# Nanobody designs against a thioredoxin-like fold protein

The target is a thioredoxin-like fold domain-containing protein from a Chloroflexota bacterium.

Target sequence: MLLEIYVQDGCFGCERSFELAERAREAFPEMRVEIVDIRSEDGVYRSQVAATPTYILDGEIISLGNPSPSELEAMLAMRAIRETR

Starting nanobody, numbered sequentially rather than by an antibody scheme: QVQLQESGGGLVQAGGSLRLSCAASGRNSTIYKAAWFRQTPGKEREFVAAINTSDGKTLYADSVKGRLTISRGNAKNTVSLQMNVLKPDDTAVYYCAATLDYSPNAPIYWGQGTQVTVSS

All structures and binding outcomes here are computed predictions, not measurements.

## Design 1: L59F, A98S

Binder L59 in CDR2 rests against target F28, while A98 in CDR3 grazes target M78. With L59F and A98S, predicted binding goes down. No reliable pose emerges, so contacts cannot explain the loss.

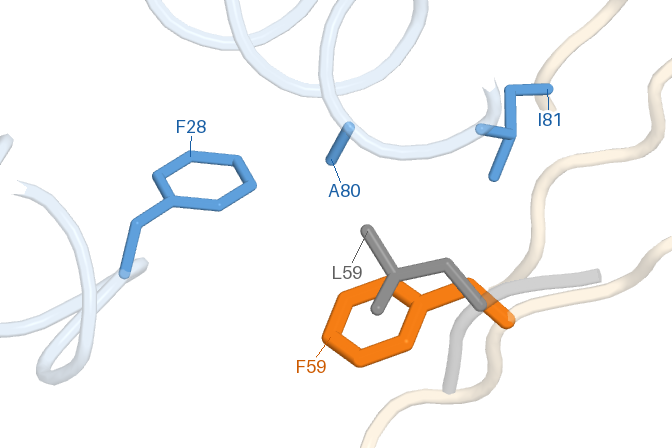
L59F near target F28, A80 and I81, with the old side chain gray, the new one orange and target residues blue. Throughout, dashed lines are the polar contacts of just the one model drawn; only those that persist from model to model count as bonds in the text.

## Design 2: K57I, T99Y, I108F

Binder K57 in CDR2 hydrogen-bonds to the target's A80 backbone and lies against its I81. In CDR3, T99 brushes target M78, and I108 contacts target A74, M75 and M78. Given these changes, modelled binding drops sharply. The pose is uncertain, but isoleucine cannot make lysine's hydrogen bond, and two new rings may crowd the target helix.

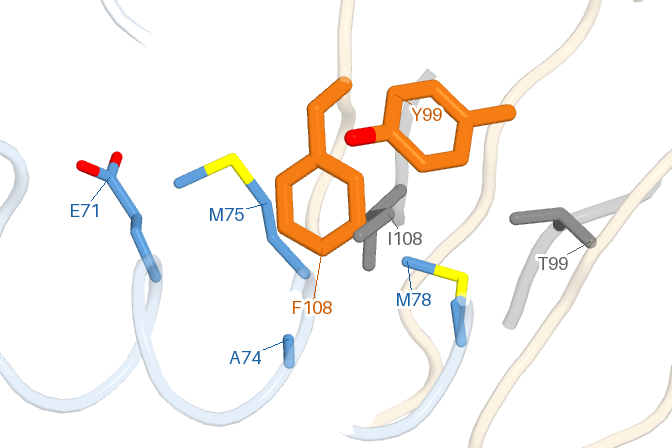
I108F and T99Y with target E71, A74, M75 and M78.

## Design 3: K57M, L59Y, P104L

Binder K57 contacts target A80 and I81, L59 meets target F28, and P104 in CDR3 has no stable partner. Between the starting design and this variant, the better predicted binder is the starting design, by far. The variant cannot be placed reliably, though losing K57's hydrogen-bond donor may again contribute.

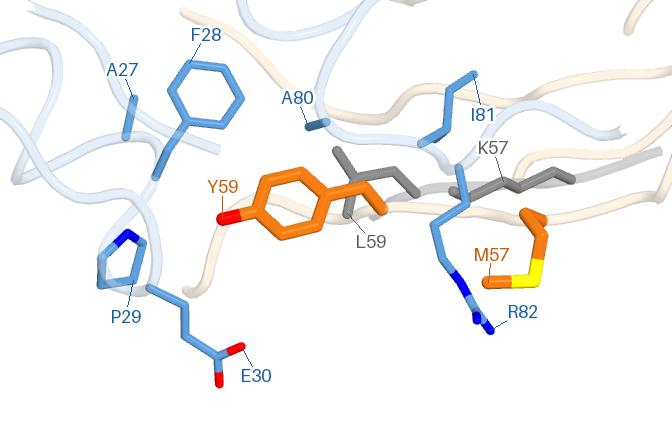
L59Y and K57M with target F28, P29, A80 and I81.

## Design 4: Y32H, S54G, P104D

None of binder Y32 in CDR1, S54 in CDR2 or P104 touches the target consistently. The variant's predicted affinity rises far above that of the starting design, and all three changes are kept. H32 and G54 have no stable contacts, but D104 forms a salt bridge with target R82, despite sitting near the like-charged target E60. The bridge plausibly drives the gain, although P104D is not tested alone.

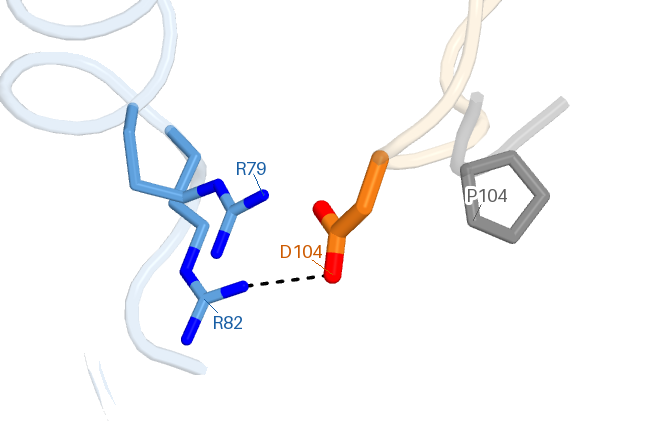
P104D with target R79 and R82.

## Design 5: I51V, Y102R

Binder I51 in CDR2 grazes target I81, and Y102 in CDR3 has no lasting contact. With I51V and Y102R, computed binding goes up, making this the best design so far. V51 remains marginal, while R102 forms a salt bridge with target E83. Charge pairing may help, but the two changes are not separated.

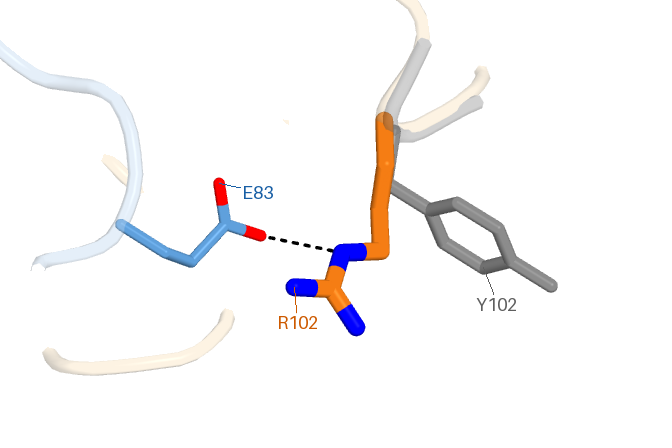
Y102R with target E83.

## Design 6: N52L, K57R, L59I

Binder N52 in CDR2 lies against target I81 and hydrogen-bonds to its backbone and to target E83. K57 bonds to the target's A80 backbone, and L59 meets target F28. Given these changes, predicted binding drops steeply. There is no dependable pose, but leucine lacks asparagine's hydrogen-bonding amide, a possible cause.

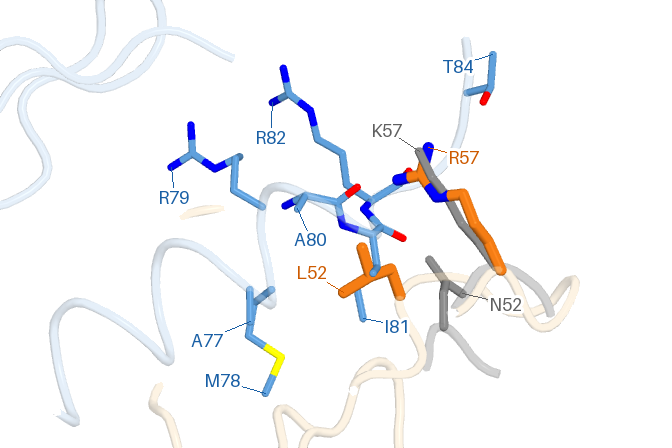
K57R and N52L, overlaid on the earlier design's pose, with target A80, I81, R82 and T84.

## Design 7: K33Y, N52M

Binder K33 in CDR1 lies against target M78, I81 and R82, and N52 bonds to target I81 and E83. Of the best design so far and this variant, the former is predicted to bind much better.

Y33 hydrogen-bonds to the target backbone at A74 and M78, but M52 only presses against target I81 and R82. Binder H32 loses a bond it makes to target E83 in design 5, F47 leaves target F28, and K57 switches its backbone bond from target A80 to T84. The new bonds apparently cannot replace the old network.

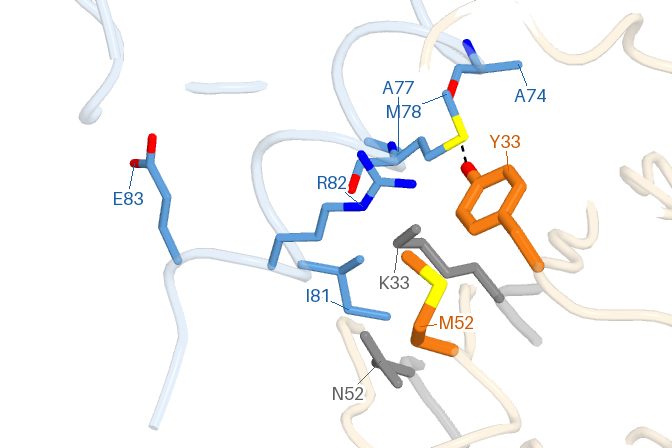
K33Y and N52M with target A74, M78, I81, R82 and E83.

## Design 8: K57R, R102W

Binder K57 bonds to the target's A80 backbone, and R102 pairs with target E83. The variant's expected affinity sinks below that of the best design so far. R57 keeps its bond and adds another to the target's R82 backbone, whereas W102 finds no stable partner. The cost could come from trading a salt bridge for an unengaged ring, or from the bulkier R57.

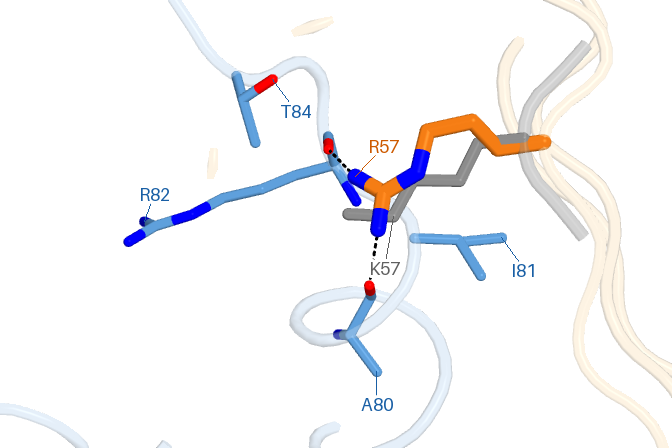
K57R with target A80, I81, R82 and T84.

## Design 9: N52H, D104S

Binder N52 bonds to target I81 and E83, while D104 pairs with target R82, touches target R79 and sits near target E60. With N52H and D104S, modelled binding goes down sharply.

H52 touches both former partners without hydrogen-bonding, and binder H32 and K57 lose their bonds too. S104 hydrogen-bonds to target E60 and, through its backbone, to target R79. Relieving charge repulsion seems insufficient to offset the lost bonds and salt bridge.

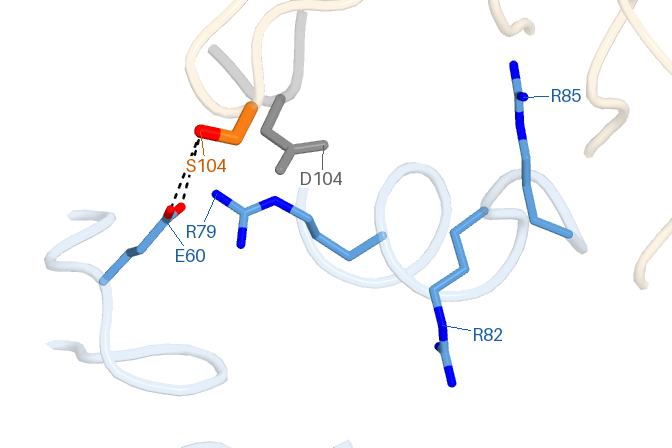
D104S with target E60, R79, R82 and R85.

## Design 10: V51T, N52T, L59I

Binder V51 brushes target I81, N52 bonds to target I81 and E83, and L59 rests on target F28. Given these changes, computed binding drops heavily. T51 stays marginal, T52 touches target I81 without either hydrogen bond, and I59 meets target I81 instead of F28. H32 also loses its bond to target E83. Threonine, though polar, may be too short to stand in for asparagine.

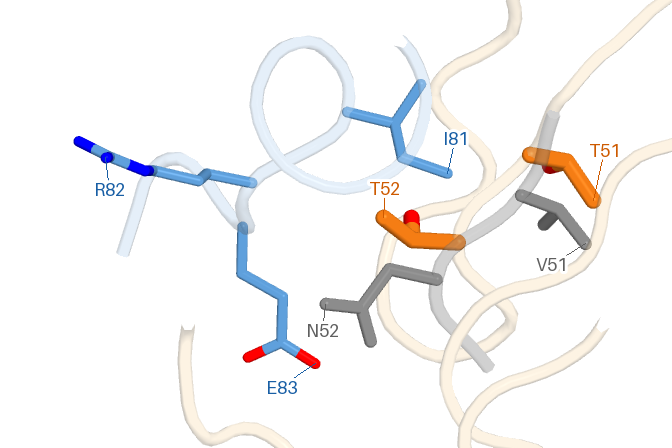
N52T and V51T with target I81, R82 and E83.

## Design 11: V51K, R102A, N105H

Binder V51 grazes target I81, R102 pairs with target E83, and N105 in CDR3 hydrogen-bonds to target E60. Neither this variant nor the best design so far is clearly the better predicted binder, so the changes are not kept.

K51 remains peripheral and A102 loses the salt bridge, while H105 both bonds to and rests against target E60. D104 gains a bridge to target R79 and no longer sits close to target E60. Either these gains compensate, or the R102 bridge matters little.

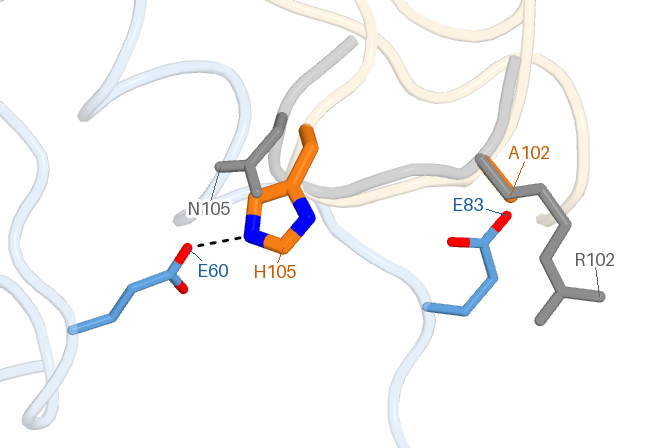
N105H and R102A with target E60 and E83.

## Design 12: H32A, K57M, I108F

Binder H32 bonds to target E83, K57 bonds to the target's A80 backbone, and I108 contacts target A74 and M75. The variant's predicted affinity sinks far below that of the best design so far. A32 and M57 make neither bond, and N52 loses its bond to target E83. F108 additionally reaches target E71, but the extra packing appears a poor exchange for the polar contacts.

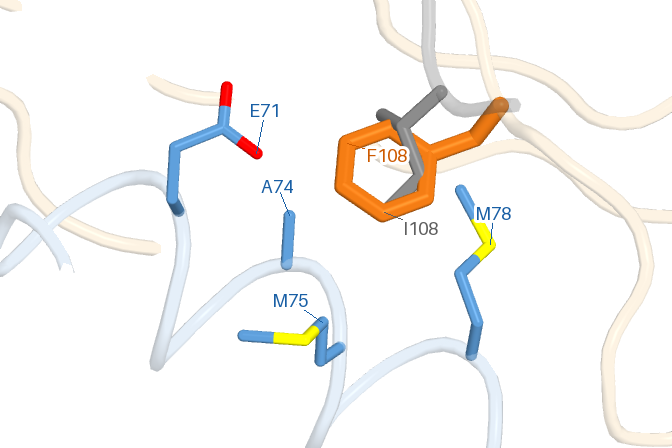
I108F with target E71, A74, M75 and M78.

## Design 13: V51F, K57L, D104Y

Binder V51 skims target I81, K57 bonds to target A80, and D104 pairs with target R82. With these changes, expected binding goes down steeply. No trustworthy pose results, but the new side chains can supply neither K57's hydrogen bond nor D104's salt bridge, which may explain the decline.

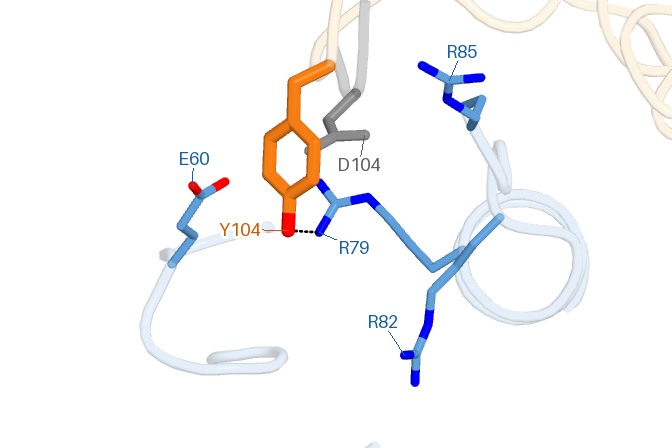
D104Y with target E60, R79, R82 and R85.

## Design 14: N52S, D104S

Binder N52 bonds to target I81 and E83, and D104 bridges to target R82. Given two serines, predicted binding drops sharply. S52 scarcely reaches its former partners, S104 hydrogen-bonds to target E60 in place of the bridge, and K57 loses its bond to target A80. Binder D55 gains contacts with target E83 and T84, apparently too little to compensate.

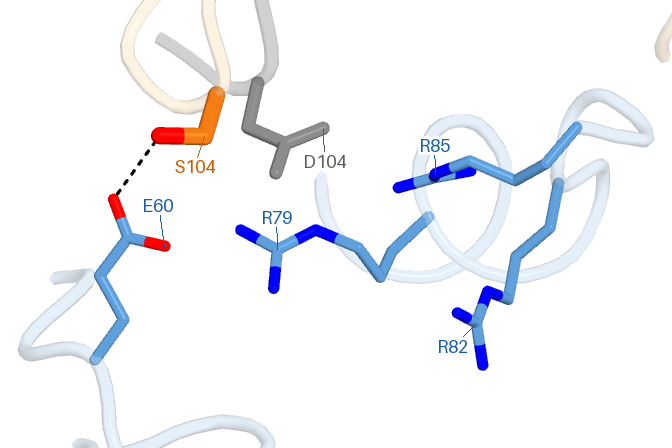
D104S with target E60, R79, R82 and R85.

## Design 15: R102H, D104M

Binder R102 and D104 form salt bridges with target E83 and R82, respectively. Of this variant and the best design so far, the latter is the better modelled binder. H102 only grazes target E83, and M104 rests against target E60. Losing both charge pairs is the likely cost.

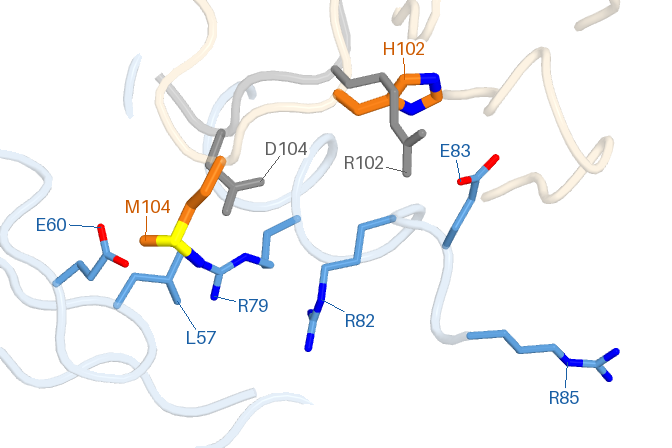
D104M and R102H with target E60, R79, R82 and E83.

## Design 16: N52E, D55H

Binder N52 bonds to target I81 and E83, while D55 in CDR2 brushes target E83 and T84. The variant's computed affinity falls far below that of the best design so far. E52 loses both hydrogen bonds and puts a negative charge beside target E83, which also loses its bond to binder H32. H55 remains marginal. Lost bonds and repulsion probably act together.

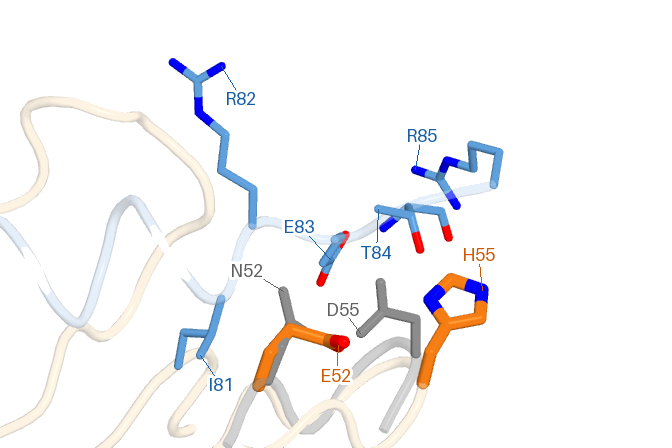
N52E and D55H with target I81, E83, T84 and R85.

## The resulting nanobody

Design 5 is the best overall, carrying Y32H, I51V, S54G, Y102R and P104D. It is predicted to bind far better than the starting design, with moderate confidence in the modelled interface.

Final sequence: QVQLQESGGGLVQAGGSLRLSCAASGRNSTIHKAAWFRQTPGKEREFVAAVNTGDGKTLYADSVKGRLTISRGNAKNTVSLQMNVLKPDDTAVYYCAATLDRSDNAPIYWGQGTQVTVSS

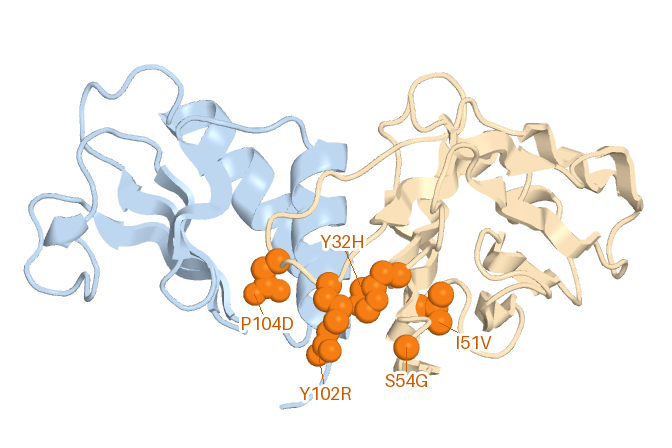
The whole final complex, with the target pale blue, the binder pale orange and side chains that differ from the start as orange spheres.

## What this target wants from a binder

The predictions favor hydrogen bonds to the backbone at the end of the target's last helix, with binder N52 reaching target I81 and binder K57 reaching target A80. Every design replacing either fares worse, even with a similar side chain, although each also carries other changes.

They also favor complementary charges just beyond that helix, especially an acidic side chain at binder 104 facing target R82. Binder H32 and R102 engage target E83, though R102 can be lost without clear cost alongside V51K and N105H. Asparagine or histidine at binder 105 can bond to target E60.

Binder K33, F37, F47, I108 and W110 provide packing along the helix, and L59 covers target F28. The predictions favor keeping this surface, since designs that alter L59 or put rings at binder 33, 99 or 108 all fare worse, again in combination. Above all, they argue against giving up the backbone bonds or the D104 salt bridge for hydrophobic bulk or smaller polar groups.